A binder for this site has to satisfy a chemically mixed surface: a polar, charged loop, helices bearing amides and charges, and a few hydrophobic side chains among them. Covering any polar group costs it contact with water, so the binder must offer something in return. The target is a RelE/ParE family toxin from a type II toxin-antitoxin system of a Poribacteria bacterium, and the binder is a nanobody. Every structure and outcome here is a computed prediction, untested by experiment.

Target: MAQARVVFYRERSGQVPIQKWLEDLPKQHRRKCQLAIENLQKVGHRLKHPHVHRLTDGIYELRTRFGTNQYRILYFWYGSTIAVLTHGIAKKSSAVPQNEVQRARRRKRDFEQNPSLHTQEIG

Starting nanobody: QVQLQESGGGVVGPGGSLRLACAFSGRGFSKYNVAWFRQTPGEERDFVAAIRPVNNITSYGDFVEGRFTITRDNAKNTVNLQMNFLKPEDTADYYCAAIDPGGLYSGRDYWGQGTQVTVSS

Backbone model:
Amino acid sequence: MAQARVVFYRERSGQVPIQKWLEDLPKQHRRKCQLAIENLQKVGHRLKHPHVHRLTDGIYELRTRFGTNQYRILYFWYGSTIAVLTHGIAKKSSAVPQNEVQRARRRKRDFEQNPSLHTQEIG
Amino acid sequence: QVQLQESGGGVVGPGGSLRLACAFSGRGFSKYNVAWFRQTPGEERDFVAAIRPVNNITSYGDFVEGRFTITRDNAKNTVNLQMNFLKPEDTADYYCAAIDPGGLYSGRDYWGQGTQVTVSS
Repeated sequence: MAQARVVFYRERSGQVPIQKWLEDLPKQHRRKCQLAIENLQKVGHRLKHPHVHRLTDGIYELRTRFGTNQYRILYFWYGSTIAVLTHGIAKKSSAVPQNEVQRARRRKRDFEQNPSLHTQEIG
Repeated sequence: QVQLQESGGGVVGPGGSLRLACAFSGRGFSKYNVAWFRQTPGEERDFVAAIRPVNNITSYGDFVEGRFTITRDNAKNTVNLQMNFLKPEDTADYYCAAIDPGGLYSGRDYWGQGTQVTVSS
């Protein structure tokens, strides 16, 4: 069974948007999001609907929820085995906003130009 | 408890120089990414410079254009920002931040209170 290596996108400043986002969530909600990330790590690119959805330009959303709060974690693949998580959003039943998709696309470009600068290992 | 204190701000003429210092207190200084940001009223913070713990890799915001240099002194638990050839548009509040090096549950950034830099004719 091929696992994926999950990393977080890191900005040039060293800030890690998804870590800040997770830290701002209530504890139970954060754990749901962390479990979804662990599942992506275990299953890799074989993780399918309804847990993930392909957006555009190689951007994917990892889906989870807690109660009425629906969470999306945007990510992309680097090579065949590394999943790079760009950031998380909370949304209500509508599609992921286009400005969030564009943010993920910009982070993907930044990462591809300098992966070592933009990688945050998670464990 | 991690705490950061900026110093070295002040008023300088165009083309002048200032040296900012970020004093870190608490455990684990040598493992933190340290970054400088700046902010003018009504605007979002701009990334200025960062220095990583591993190999002291540095990065700079595009507007820096080679004028600033960030350095780390692990013996003194300080990070310095040497600012040369200052322009009026460099006028801002300057903040240092210690960025958590990451891990399974850690993600908290620590911020200083800021030091004002004013470049006036």

Residues are numbered sequentially along each chain, not by an antibody scheme. At the start, the nanobody's framework, CDR1 and CDR2 gather around the target's Arg12 and Ser13, while CDR3 reaches Gln15, Gln19 and Gln120. Each round changes the running best, initially this starting design.

## Round 1: Y105V

Would you keep the Y105V variant or drop it? Drop it; predicted binding suffers. In CDR3, Tyr105 only grazes the target's Glu23 and Gln34, and valine grazes Glu23 alone. The nanobody's Phe37 also leaves target Gln15, but other contacts form, so the cause is unclear.

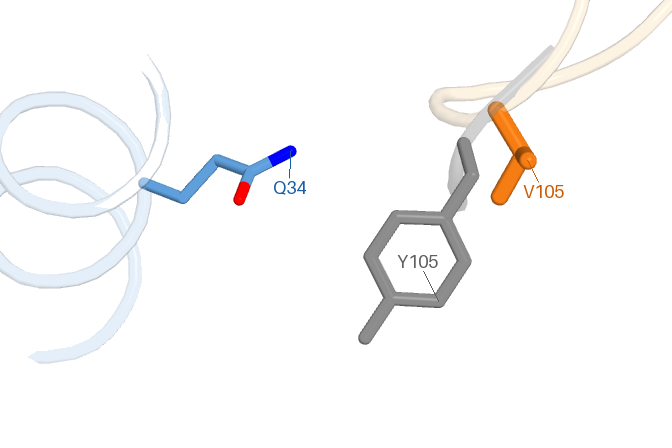
Y105V beside target Gln34, with the old side chain gray, the new one orange and target residues blue. These views use one predicted model apiece and draw its polar contacts as dashes; the discussion ignores those that don't recur across predictions.

## Round 2: R52D + I99Q + G107L

Can R52D + I99Q + G107L be regarded as beneficial? No, it is predicted to be severely detrimental, leaving no reliable binding mode. CDR2's Arg52 had hydrogen-bonded to the target's Leu117 backbone, CDR3's Ile99 rested against target Gly14 and Gln15, and Gly107 made little contact. Losing either support could matter.

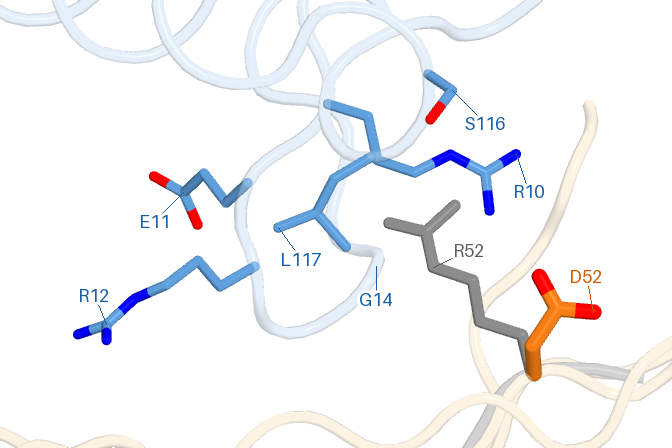
R52D laid onto the earlier pose, near target Arg10, Glu11 and Leu117.

## Round 3: S59I + I99V + G103H

Is the interaction likely to be reinforced by S59I + I99V + G103H? No, it is likely badly undermined, and the variant cannot be placed convincingly. Isoleucine cannot make CDR2 Ser59's hydrogen bond to the target's Arg12 backbone. In CDR3, valine shortens Ile99 and histidine enlarges a glycine near target Gln19. Any could be responsible.

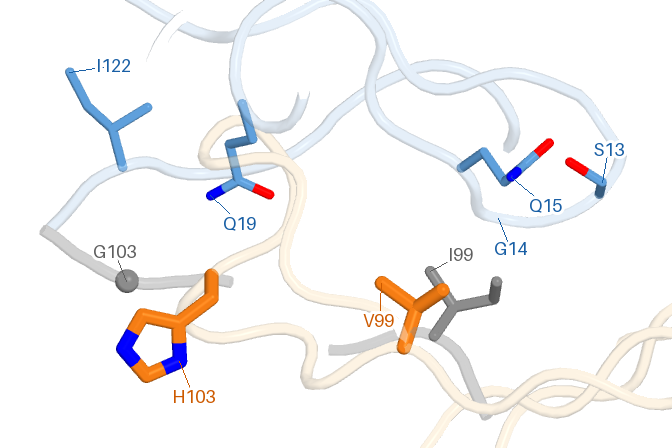
I99V and G103H laid onto the earlier pose, near target Gly14, Gln15 and Gln19.

## Round 4: N33I + L104W + G107L

Would you expect N33I + L104W + G107L to loosen the nanobody's hold? No, the predicted hold is about the same. Glancing contacts become closer ones: CDR1's Ile33 meets target Gly14, Trp104 covers target Phe8, Gln34, Ile37 and Ile122, and Leu107 meets target Gln19. Extra contact brings no evident gain, and the starting design stays.

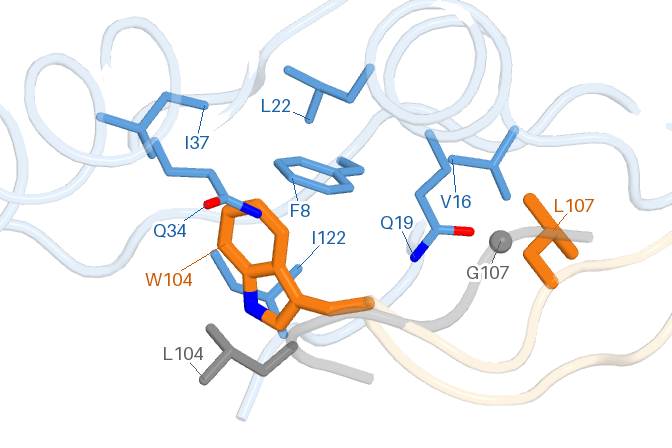
L104W and G107L among target Phe8, Gln19, Gln34 and Ile37.

## Round 5: R52F + P101F + S106I

Is R52F + P101F + S106I one to keep or drop? Drop it; predicted binding falls sharply, with no credible complex. The backbones of the nanobody's Pro101 and Ser106 had bonded to target Gln120 and Gln19. New side chains might disturb that loop shape, but the effect cannot be separated from replacing Arg52.

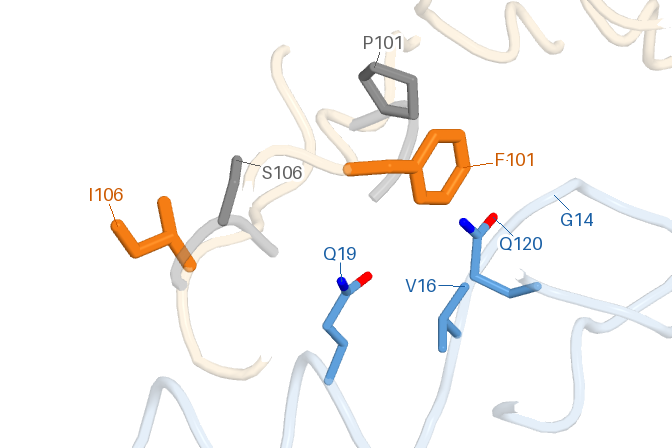
P101F and S106I near target Val16, Gln19 and Gln120.

## Round 6: G102N + Y105M + S106N

Does G102N + Y105M + S106N benefit target engagement? No, it is computed to be very detrimental, and the docking becomes uncertain. Of these CDR3 residues, only Ser106 had a firm contact, its backbone bond to target Gln19. Perhaps the loop needs glycine's flexibility at 102, though that change is not isolated.

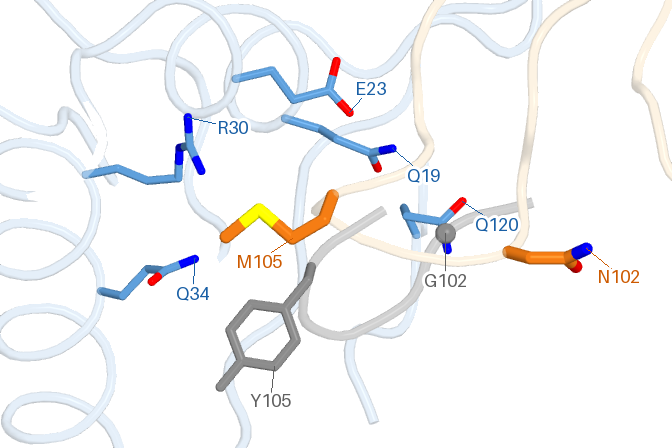
Y105M and G102N near target Gln19, Glu23, Gln34 and Gln120.

## Round 7: D109E

Is D109E likely to reinforce the interaction? Yes, it is likely reinforced, and this becomes the running best. Glutamate keeps CDR3 Asp109's hydrogen bond to target Gln15, while the nanobody's Pro101 gains a backbone bond to target Gln19. The extra methylene may let the loop settle more comfortably.

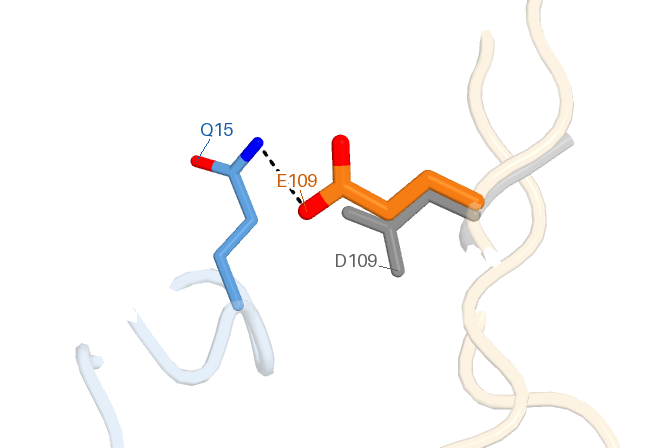
D109E beside target Gln15.

## Round 8: R52F

Should R52F alone loosen the hold? No, it is predicted to tighten it, and is carried forward. Arg52 bonded to the target's Leu117 backbone but sat near another positive charge, target Arg10. Phenylalanine gives up that bond and lies against Arg10, Ser13, Gly14 and Leu117, while the nanobody's Asn33 gains hydrogen bonds to target Gly14 and Gln120.

Relieved repulsion and broader packing plausibly both help. Round 5's collapse therefore probably involved its other changes.

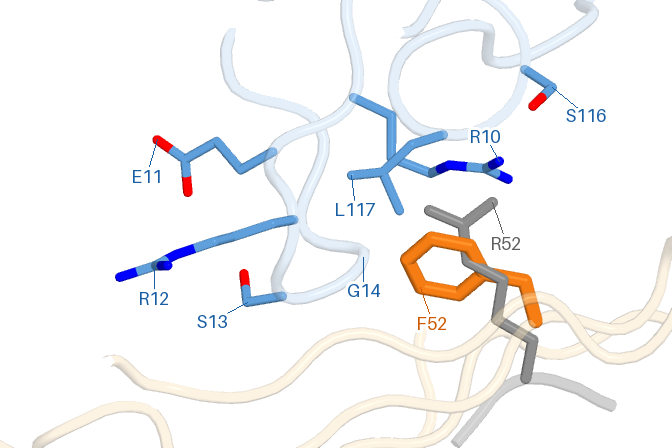
R52F among target Arg10, Ser13, Gly14 and Leu117.

## Round 9: L104W

Would you keep or drop L104W on its own? Drop it; modelled binding suffers. The nanobody's Leu104 now sits against target Gln34, Ile37 and Glu38. Tryptophan keeps the backbone bond to Gln34 but trades packing there for Ile122, and neighboring Tyr105 loses its hydrogen bond to target Glu38. The ring may unsettle this version of the loop.

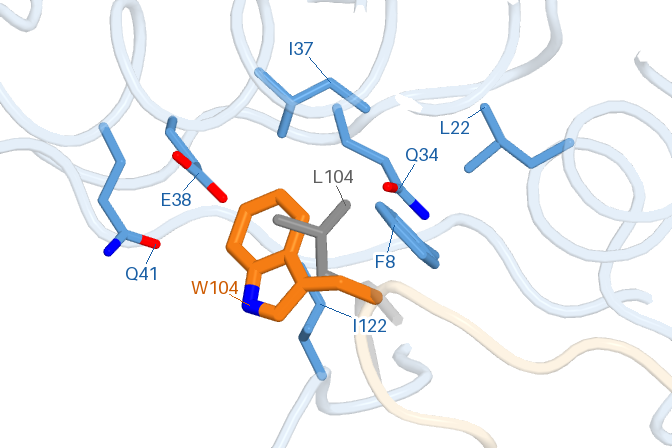
L104W near target Gln34, Ile37, Glu38 and Ile122.

## Round 10: Y105T + S106G + G107Y

Can Y105T + S106G + G107Y be counted as beneficial? Yes, it is predicted to help, and all three carry forward. Position 105 swaps its hydrogen bond from target Glu38 to Glu23, which Gly106's backbone also binds. Where glycine offered almost nothing, Tyr107 bonds to the target's Val16 backbone and lies along Val16, Gln19 and Lys20. The nanobody's Glu109 also pairs with Lys20. The three changes share the credit.

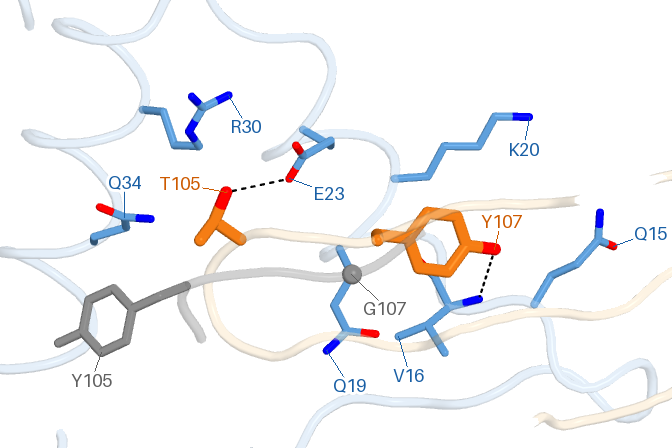
G107Y and Y105T near target Val16, Gln19, Lys20 and Glu23.

## Round 11: I57F + G103L + T105Q

Is I57F + G103L + T105Q likely to strengthen the interaction? No, it likely undermines it. CDR2's position 57 keeps target Leu117 but loses Ser116. Leu103 reaches target Phe8 and Ile122 without glycine's backbone bond to Gln19, Gln105 lets go of target Glu23, and the nanobody's Asn33 loses its hydrogen bonds. The new packing apparently fails to compensate.

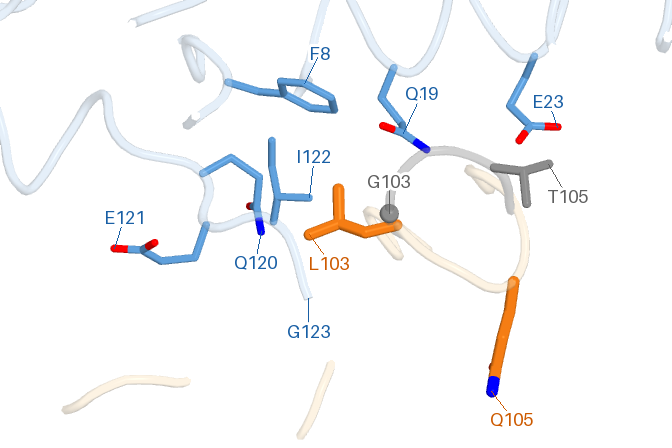
G103L and T105Q near target Phe8, Gln19, Glu23 and Ile122.

## Round 12: L104W

Would you expect L104W to loosen the hold in the current loop? No, the computed hold is about unchanged, so leucine stays. Both residues cover target Phe8, Gln34 and Ile37. Tryptophan adds Ile122 but loses Glu38 and the backbone bond to Gln34, while the nanobody's Thr105 shifts from target Glu23 to Arg30. The exchanges seem to cancel.

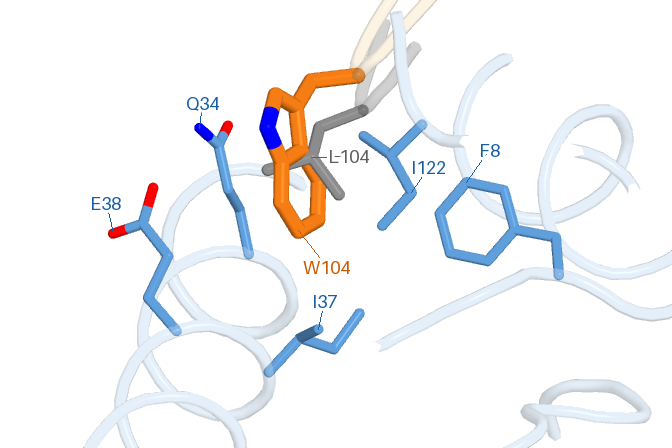
L104W among target Phe8, Gln34, Ile37 and Ile122.

## Round 13: G102F

Keep G102F or drop it? Drop it; predicted binding declines. Where glycine hardly touched the target, the ring contacts Phe8, Gln19, Gln120, Ile122 and Gly123. However, the nanobody's Pro101 and Gly103 lose their backbone bonds to Gln19, and Leu104 leaves Phe8. Bulk here seems to displace more useful interactions.

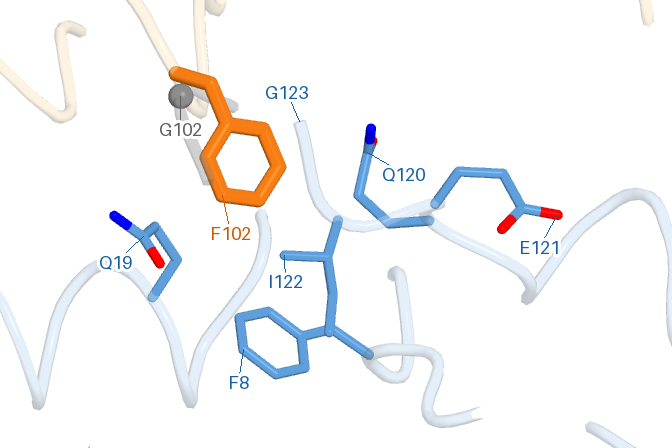
G102F near target Phe8, Gln19, Gln120 and Ile122.

## Round 14: D100L + G103V + L104W

Can D100L + G103V + L104W be regarded as beneficial? Yes, predicted engagement improves, and all three are kept. Position 100 has no lasting target contact before or after. Val103 only brushes the target and loses glycine's backbone bond to Gln19, but Gly102 now makes one. Trp104 covers target Phe8, Gln34 and Ile37, giving up Glu38 and the Gln34 bond while reaching Leu22.

Tryptophan alone did not help, so its neighbors may reshape the loop around it or contribute in their own right.

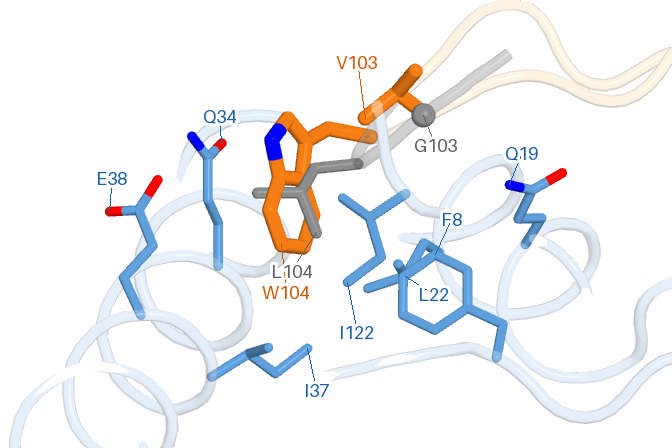
L104W and G103V among target Phe8, Gln19, Leu22 and Ile37.

## Round 15: Y107I

Is Y107I likely to reinforce the interaction? No, it is likely greatly undermined. Isoleucine retains neither tyrosine's hydrogen bond to the target's Val16 backbone nor its packing on Val16, Gln19 and Lys20. The nanobody's Glu109 also releases target Gln15. This isolated change suggests that tyrosine's reach, ring and hydroxyl anchor the present loop.

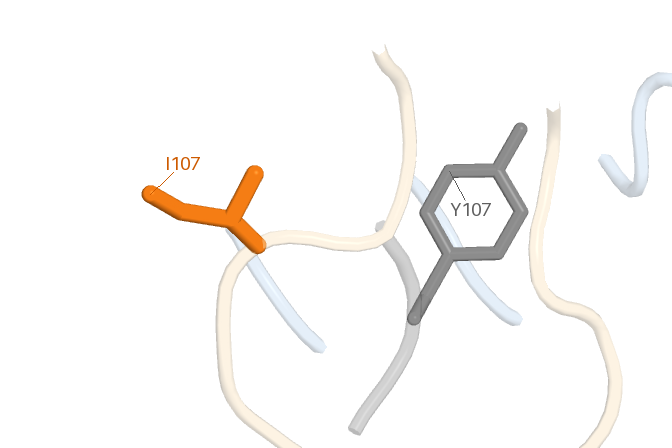
Y107I with the old binder laid onto the new pose, and no target residue close enough to draw.

## Round 16: F52K + R108Q + E109D

Would you expect F52K + R108Q + E109D to loosen the hold? Yes, it is predicted to loosen drastically, leaving no dependable pose. Lysine would restore positive charge beside target Arg10. Glutamine cannot form CDR3 Arg108's salt bridge with target Glu23, and aspartate shortens the reach toward target Gln15 and Lys20. Each is a plausible contributor.

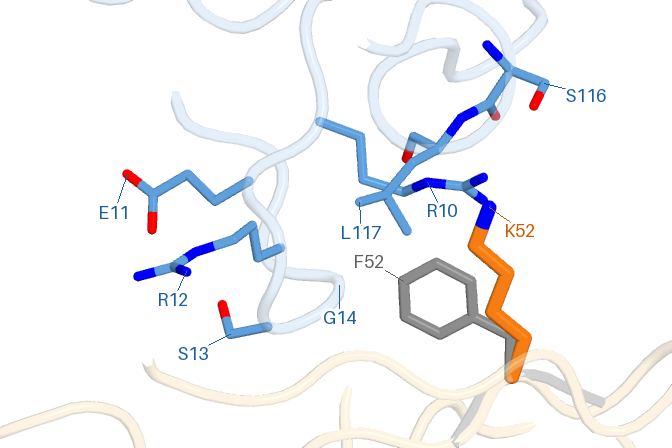
F52K laid onto the earlier pose, near target Arg10, Ser13, Gly14 and Leu117.

## What the target wants

The best design overall comes from round 14 and carries R52F + D100L + G103V + L104W + Y105T + S106G + G107Y + D109E. Its modelled interface is confident, and it is predicted to bind far better than the start.

Final nanobody: QVQLQESGGGVVGPGGSLRLACAFSGRGFSKYNVAWFRQTPGEERDFVAAIFPVNNITSYGDFVEGRFTITRDNAKNTVNLQMNFLKPEDTADYYCAAILPGVWTGYREYWGQGTQVTVSS

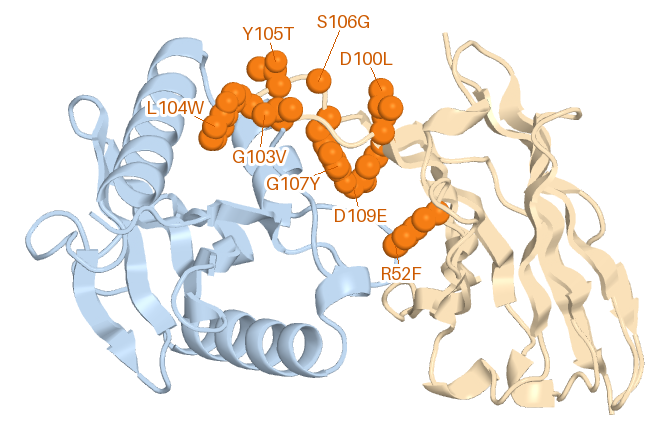
The final complex, with the target pale blue, the nanobody pale orange and side chains that differ from the start as orange spheres.

Around the target's Arg10 to Gln15 loop, the predictions favor an uncharged aromatic at nanobody position 52, supported by Asn33 and Ile99 against Gly14. The nanobody's Phe37 and Phe47 cradle target Ser13, while Ser59, Tyr60 and Asp62 hold target Arg12 through hydrogen bonds and a salt bridge.

In CDR3, they favor tyrosine at 107, glutamate at 109 for target Gln15 and Lys20, and Gly106 and Arg108 facing target Glu23. Position 104 suits a hydrophobic residue over target Phe8 and Ile37, with tryptophan coming out ahead only alongside Leu100 and Val103.

They disfavor positive charge at 52, a bulky ring in place of Gly102 and isoleucine at 107. Added hydrophobic contact is not enough in itself, particularly when it costs the loop its backbone hydrogen bonding to target Gln19.